# Tuning a minibinder against a bacterial DUF2190 protein

The target, a bacterial DUF2190 domain-containing protein or one domain of it: MATLTRVAAASMDSSTGMFAPQVTGNLYAGEVLDVAAPCYIKASDGKVYMSNGTAANEAASFDGFTARACSSGEAVTLFGVGARFRYGTGLAVGNLFISATAGRLDDAATVGGTVAVARVINSTDIRVIRNG

The starting binder, 80 residues long: SYPEALLRFEQQMYGEFKAIFLQAVRESDAERAAYAAAGRPQTEEEFNRMFSKRMDRVEADFQVYYARRYREFLEEMANS

In silico complex, binder last:
Amino acid sequence: MATLTRVAAASMDSSTGMFAPQVTGNLYAGEVLDVAAPCYIKASDGKVYMSNGTAANEAASFDGFTARACSSGEAVTLFGVGARFRYGTGLAVGNLFISATAGRLDDAATVGGTVAVARVINSTDIRVIRNG
Amino acid sequence: SYPEALLRFEQQMYGEFKAIFLQAVRESDAERAAYAAAGRPQTEEEFNRMFSKRMDRVEADFQVYYARRYREFLEEMANS
């Protein structure tokens, strides 16, 4: 198992991403968020945090992916099923799980990330396959 | 208002796409299970090819459907 390497220039495919369910409206980043990062909306403050599969708790949940990096306090839109990202290079096709590294994806289930949320579909791209 | 109506329309479209896409994911998983039960398990590459073909069709069909629904939305706004 391994956390996938995300290229610095990772981006969402806007031509297909426009159909992906969006969670928006009064959502703000509670911390710095990476580009193309799985995130959850924290119940205690209603803000967006990067998903973390280290433990089986709220942080391992998933509400959507960021389309771009966000500063803490910035307005955020999260993208759900069907979103496609240019994510890496040399990727092996297969299911992806919430990583024990916050905001990252693993090619095997983690303690908290037990259900696949995305899938590598070719050597560079991933596709979101679940909403939270 | 138009901005509020547009938001509701877009949220409806997101919900419809979510349902269709998730059903297609379930169909892909069921197909994989059927191959395995028949003693012909798919490799990851074979599954990915079928999965991607199915998802591409879902998106292409939805794009045509969305264009129609958007035209209908605009007509509704113009007539109200």

The site combines a target loop around Phe19 with a surface, largely of strands, that includes Val81, Arg119, Ile121, Arg127 and Ile129. The binder meets it with two helices, the first bearing Tyr14 and Phe21 and the second including Glu44 through Tyr66.

Every structure here is a model and every outcome a prediction, with nothing measured. Each mutant is built from and compared with the reference, the best design so far. Swaps always concern binder residues.

## Leucine in place of Phe47, arginine in place of Asn48, phenylalanine in place of Tyr66

Phe47 rests on target Arg119, and Tyr66 on target Phe19. Asn48 touches target Val93 and Ile121, hydrogen-bonding to the latter's backbone. How do these swaps affect recognition?

Predicted recognition suffers. Phe66 keeps its contact, but Leu47 leaves target Arg119, and Arg48 bonds to the backbone of target Leu91 instead. Binder Glu44 also loses its salt bridge to that arginine. Any of these changes could be responsible.

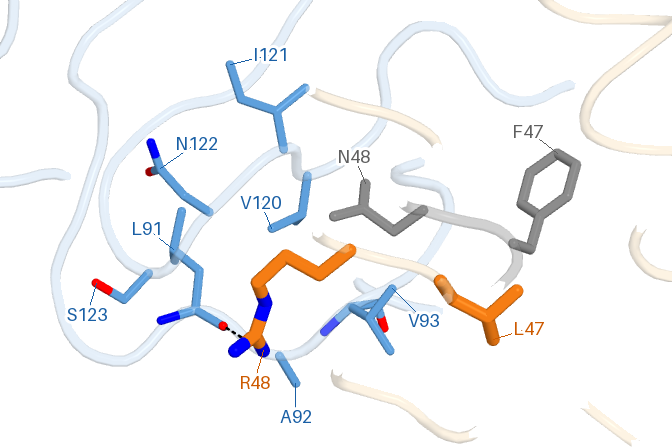
Leucine in place of Phe47 and arginine in place of Asn48 near target Leu91, Val93 and Ile121, with old side chains gray, new ones orange and target residues blue. Here and below, any dashes link polar atoms that lie close in one sampled model; the text follows the consensus of the predictions, so the two can differ.

## Histidine in place of Glu59

Glu59 touches target Thr16 and forms a salt bridge with target Arg127. Would histidine compromise the hold?

Yes, the modelled hold loosens. His59 bonds to the backbone of target Ser15 and touches Thr16 and Phe19, while binder Asp56 picks up the arginine. These gains apparently cannot replace a well-placed glutamate.

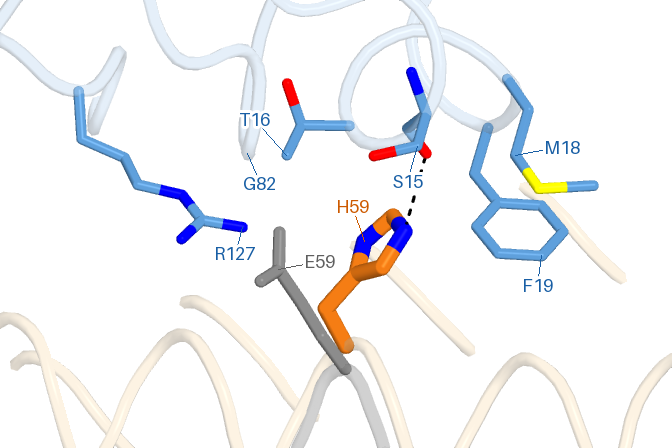
Histidine in place of Glu59, near target Ser15, Thr16, Phe19 and Arg127.

## Leucine in place of Phe51

Phe51 lies against target Arg119, Ile121 and Ile129. Where does the leucine mutant land relative to the reference?

Below it, in the prediction. Leu51 only grazes the arginine. Although still hydrophobic, it probably lacks the ring's reach across this patch.

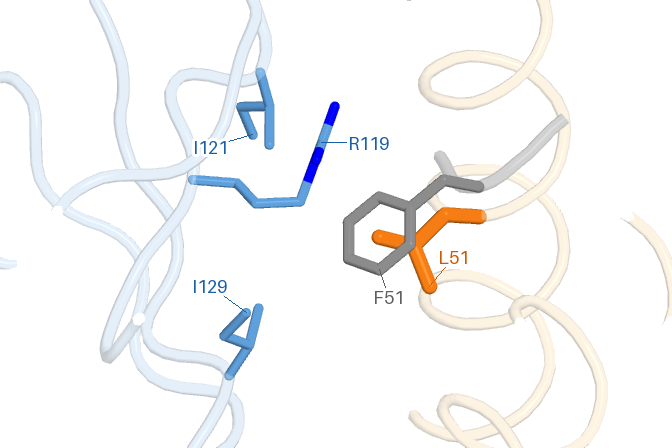
Leucine in place of Phe51, near target Arg119, Ile121 and Ile129.

## Leucine in place of Glu44

Glu44 forms a salt bridge with target Arg119. What does leucine do to binding?

It weakens predicted binding. Leu44 settles on target Val93, and binder Asp29 pairs with the arginine instead. A hydrophobic side chain may suit these charged surroundings poorly.

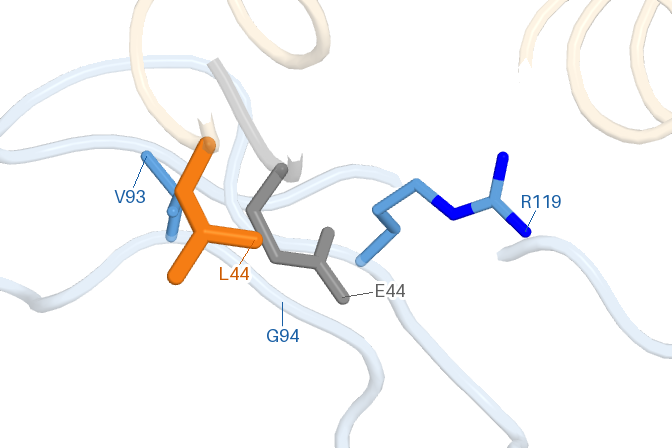
Leucine in place of Glu44, near target Val93 and Arg119.

## Serine in place of Tyr14, glutamate in place of Phe47, tyrosine in place of Asp56

Tyr14 lies on target Phe19, Pro21 and Gln22, hydrogen-bonding to the last. Phe47 touches target Arg119, while Asp56 has no consistent partner. What happens to affinity?

Predicted affinity falls sharply, and the model cannot place the binder reliably. Removing two interface rings is a plausible cause, though the swaps cannot be judged separately.

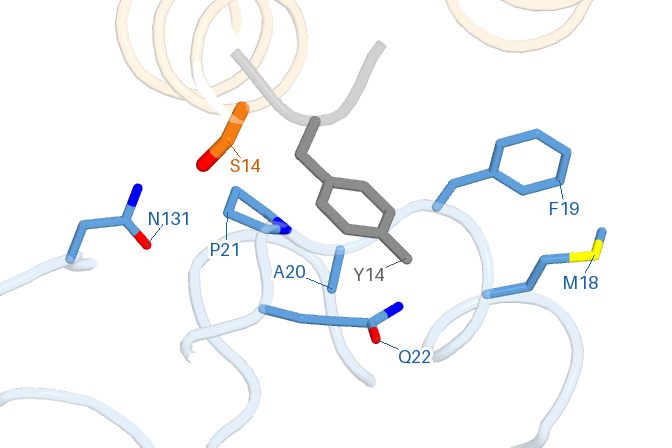
Serine in place of Tyr14, near target Phe19, Pro21 and Gln22.

## Aspartate in place of Glu44

This swap shortens the side chain that pairs with target Arg119 but keeps its charge. Does it improve or spoil binding?

Neither, in the prediction, and the reference stays. Asp44 touches target Val93, and the salt bridge again passes to binder Asp29. Since leucine also loses that bridge and fares worse, an acidic side chain here may matter more than the exact pairing.

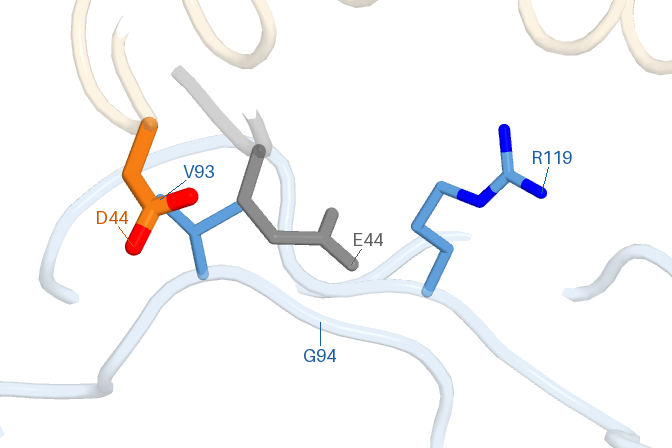
Aspartate in place of Glu44, near target Val93 and Arg119.

## Lysine in place of Phe21, tyrosine in place of Phe47, aspartate in place of Glu59

Phe21 covers target Val81, Gly82 and Arg127. Phe47 meets target Arg119, and Glu59 pairs with Arg127. How well does this mutant recognise the target?

Far less well, by prediction, with no dependable pose. Lysine would put a positive charge near target Arg127, and aspartate might fall short of it, but neither idea is tested alone.

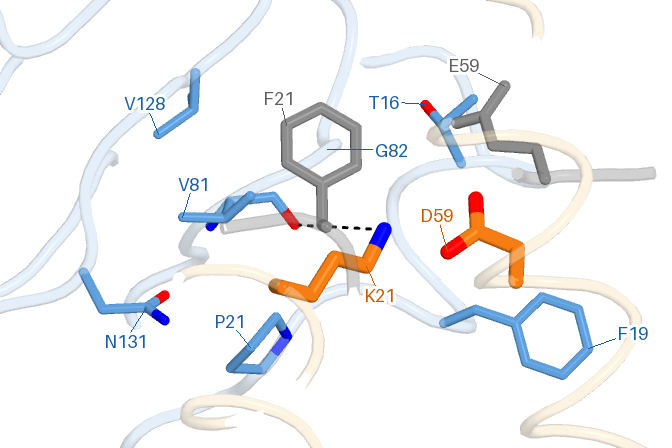
Lysine in place of Phe21 and aspartate in place of Glu59, near target Thr16, Val81 and Gly82.

## Leucine in place of Glu44, isoleucine in place of Phe51, aspartate in place of Glu59

The two glutamates pair with target Arg119 and Arg127, and Phe51 covers target Arg119, Ile121 and Ile129. Would these swaps compromise the hold?

Yes, the predicted hold is far weaker and the pose uncertain. Leu44 alone costs less, so the other swaps probably add to the loss.

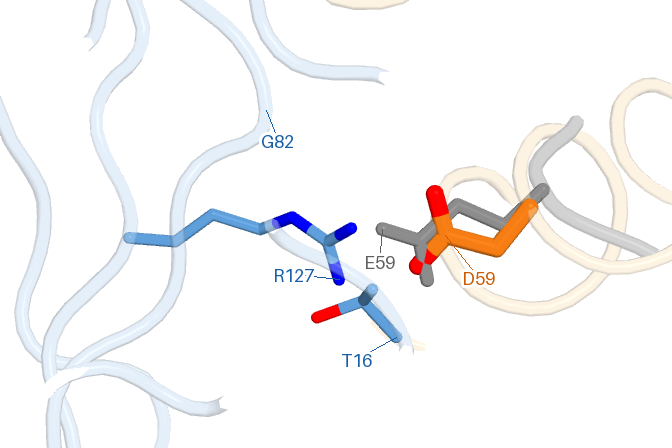
Aspartate in place of Glu59, overlaid on the reference pose near target Thr16 and Arg127.

## Isoleucine in place of Glu44

Isoleucine removes the charge facing target Arg119 and branches close to the backbone. Where does this mutant land?

Far below the reference in predicted binding, with no reliable placement. The result fits a preference for an acid here. No contacts explain why it trails leucine, though such branching generally suits helices less well.

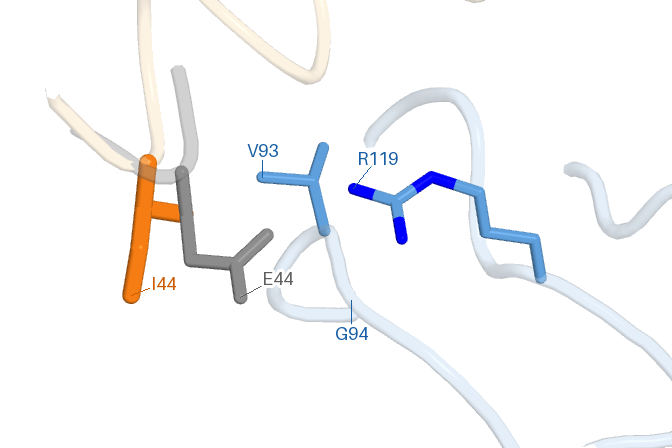
Isoleucine in place of Glu44, overlaid on the reference pose near target Val93 and Arg119.

## Asparagine in place of Gln63

Gln63 rests against target Phe19. What does shortening it by one carbon do to binding?

It greatly strengthens predicted binding, and this mutant becomes the reference. Asn63 touches target Gly17 and hydrogen-bonds to the backbone of Met18 and Phe19. The shorter side chain seems to position its amide just where the loop offers partners. Elsewhere, binder Leu7 reaches target Thr24, and binder Tyr14 bonds to the backbone of target Val81.

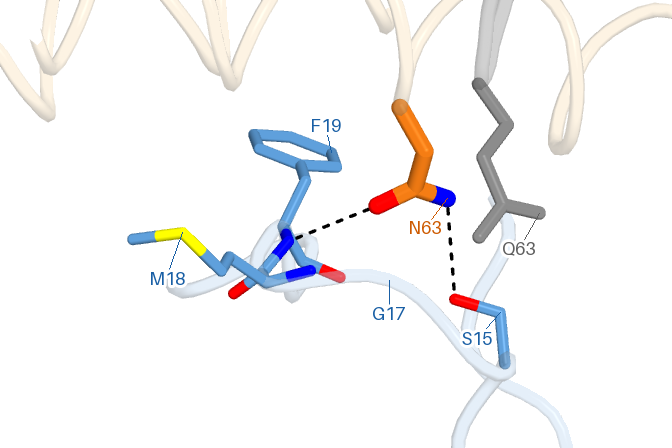
Asparagine in place of Gln63, near target Gly17, Met18 and Phe19.

## Proline in place of Met13, tyrosine in place of Phe21, methionine in place of Phe47

Met13 brushes target Phe19, Phe21 covers target Val81, Gly82 and Arg127, and Phe47 meets target Arg119. What becomes of affinity?

Predicted affinity drops steeply. Tyr21 keeps the packing and adds a bond to the backbone of target Val128, but neither Pro13 nor Met47 holds a steady contact. Proline may disturb the first helix, although the blame cannot be divided.

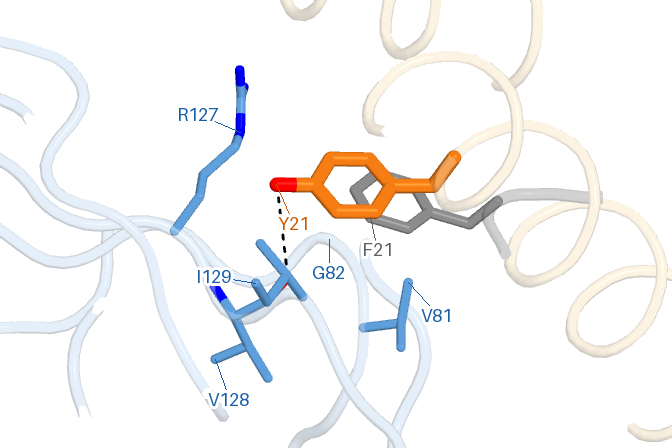
Tyrosine in place of Phe21, near target Val81, Gly82, Arg127 and Val128.

## Tyrosine in place of Asn63

Asn63 bonds to the backbone of target Met18 and Phe19. Does a large ring improve or spoil binding?

It tends to spoil predicted binding. Tyr63 leans on target Met18 without those hydrogen bonds, suggesting that packing is a poor substitute for them.

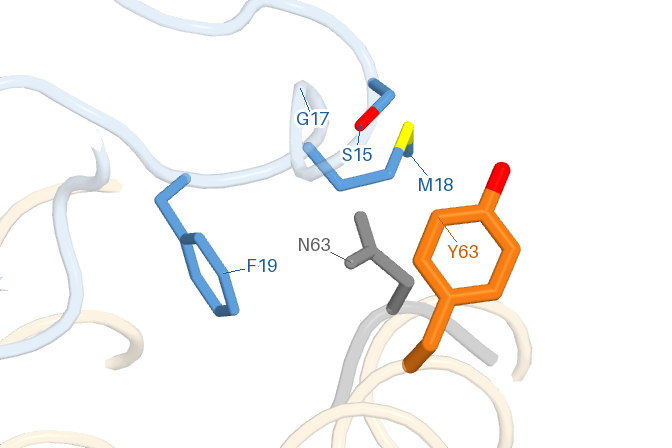
Tyrosine in place of Asn63, near target Gly17, Met18 and Phe19.

## Glutamine in place of Glu10, arginine in place of Phe21, alanine in place of Ser52

Glu10 grazes target Thr24, Ser52 grazes target Ile121, and Phe21 lies on target Val81, Gly82 and Arg127. How does recognition respond?

Predicted recognition suffers badly, and no trustworthy pose emerges. As with lysine, a positive charge at position 21 near target Arg127 is a suspect, but again it comes with other swaps.

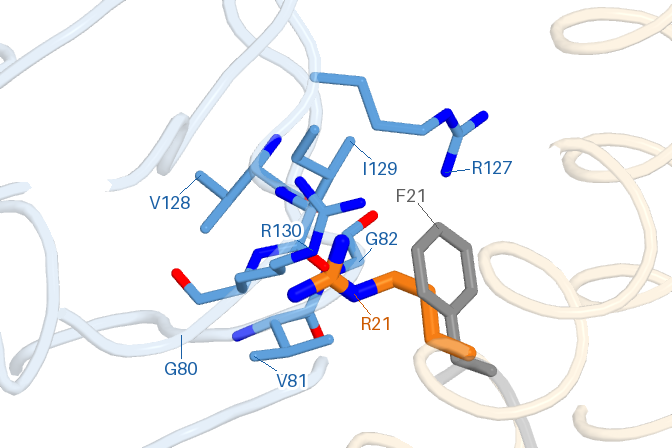
Arginine in place of Phe21, overlaid on the reference pose near target Val81, Gly82 and Arg127.

## Lysine in place of Glu10, serine in place of Met55, phenylalanine in place of Tyr70

Glu10 skims target Thr24, Met55 rests on target Arg127, and Tyr70 touches target Met18. Would these swaps compromise the hold?

No, the predicted hold tightens, and this mutant becomes the reference, with Asn63 retained. Lys10 brushes target Gln22 and Thr24, Ser55 scarcely reaches Arg127, and Phe70 stays on Met18. These contacts do not explain the gain, and no single swap can claim it.

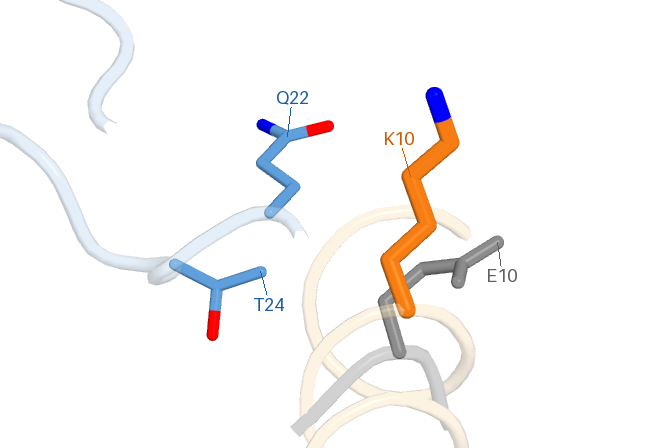
Lysine in place of Glu10, near target Gln22 and Thr24.

## Isoleucine in place of Lys18, glutamine in place of Val25, leucine in place of Asn63

Lys18 touches target Val81 and hydrogen-bonds to Asn131. Val25 meets target Ile129, and Asn63 holds the target loop's backbone. Where does this mutant land?

Far below the reference, in the prediction. Gln25 gains a bond to the backbone of target Ile129, but Ile18 only skims its neighbours and Leu63 has no stable contact. The lost hydrogen bonds at positions 18 and 63 may both contribute.

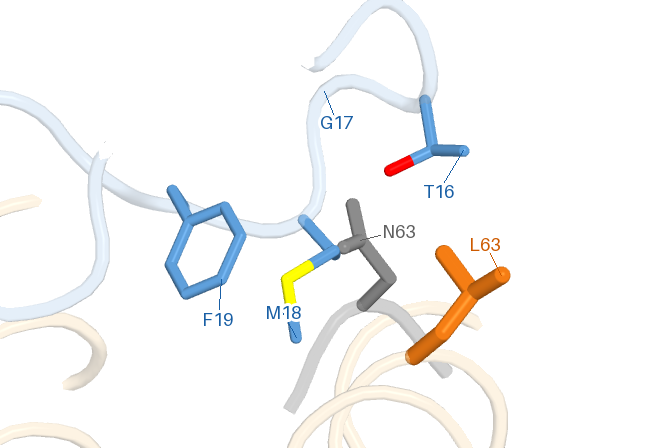
Leucine in place of Asn63, near target Gly17, Met18 and Phe19.

## Leucine in place of Asp56

In the present reference, Asp56 forms a salt bridge with target Arg127. What does leucine do to binding?

It greatly weakens predicted binding and leaves the pose unresolved. Although Asp56 has no steady partner in the starting design, its charge now appears important.

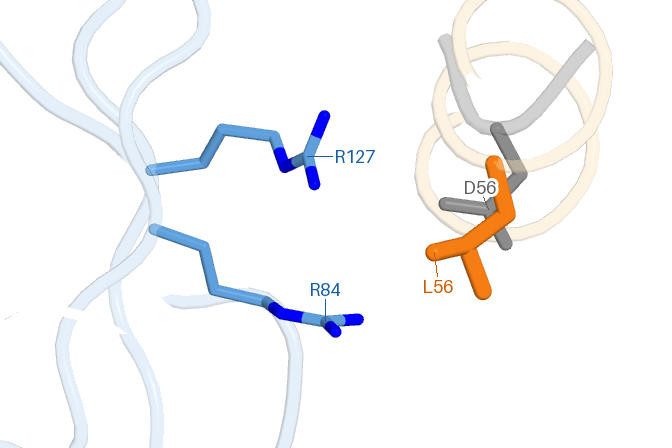
Leucine in place of Asp56, near target Arg84 and Arg127.

## Isoleucine in place of Phe51

Phe51 now spans target Arg119, Arg127 and Ile129. What does isoleucine do to affinity?

It sharply reduces predicted affinity. Ile51 hardly reaches target Arg119, the binder shifts, and binder Gln11 and Tyr14 lose contacts with the target loop. As with leucine, a smaller aliphatic side chain seems unable to replace the broad ring.

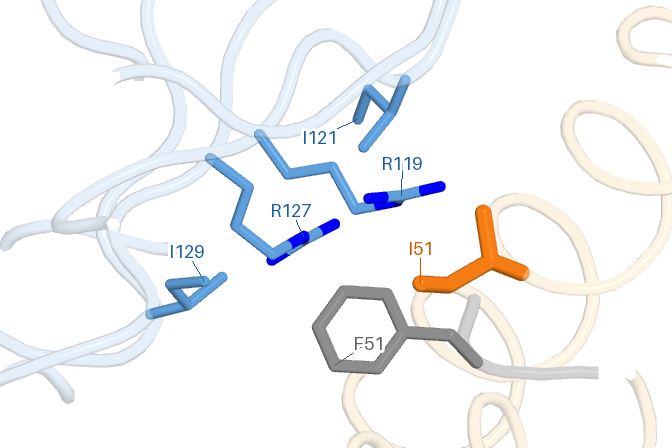
Isoleucine in place of Phe51, near target Arg119, Arg127 and Ile129.

## The overall best and what the target wants

The best design carries lysine in place of Glu10, serine in place of Met55, asparagine in place of Gln63 and phenylalanine in place of Tyr70. Its predicted binding is far better than the starting binder's, and its interface is modelled with confidence.

Its sequence: SYPEALLRFKQQMYGEFKAIFLQAVRESDAERAAYAAAGRPQTEEEFNRMFSKRSDRVEADFNVYYARRFREFLEEMANS

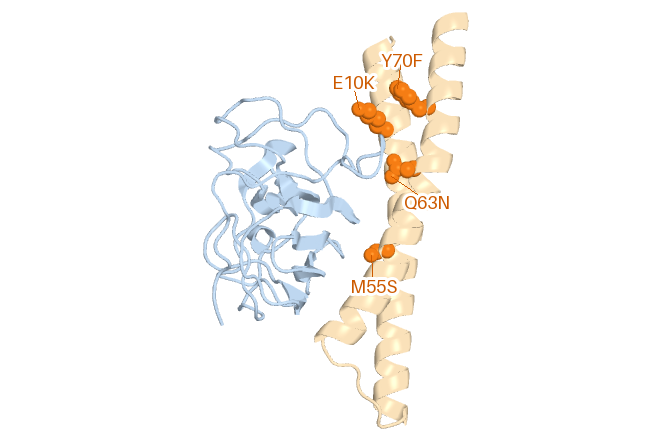
The final complex, with the target pale blue, the binder pale orange and side chains that differ from the start as orange spheres.

The predictions favor a short amide at binder position 63, where asparagine bonds to the target loop's backbone and both glutamine and tyrosine do less well. They favor phenylalanine at 51, across target Arg119, Arg127 and Ile129, over leucine or isoleucine. They also favor acids facing the target's arginines: glutamate or aspartate at 44 near Arg119, and Asp56 and Glu59 beside Arg127.

Binder Tyr14, Phe21 and Phe47 add aromatic packing that looks worth keeping, though they are changed only in combination. Binder Phe17, Phe62, Tyr66 and Phe70 surround target Met18 and Phe19. Lys10, Ser55 and Phe70 are supported only as a set.

The predictions argue against hydrophobic replacements for the acids at 44 and 56, and against histidine at 59. More tentatively, they discourage a positive charge at 21 and proline within the first helix.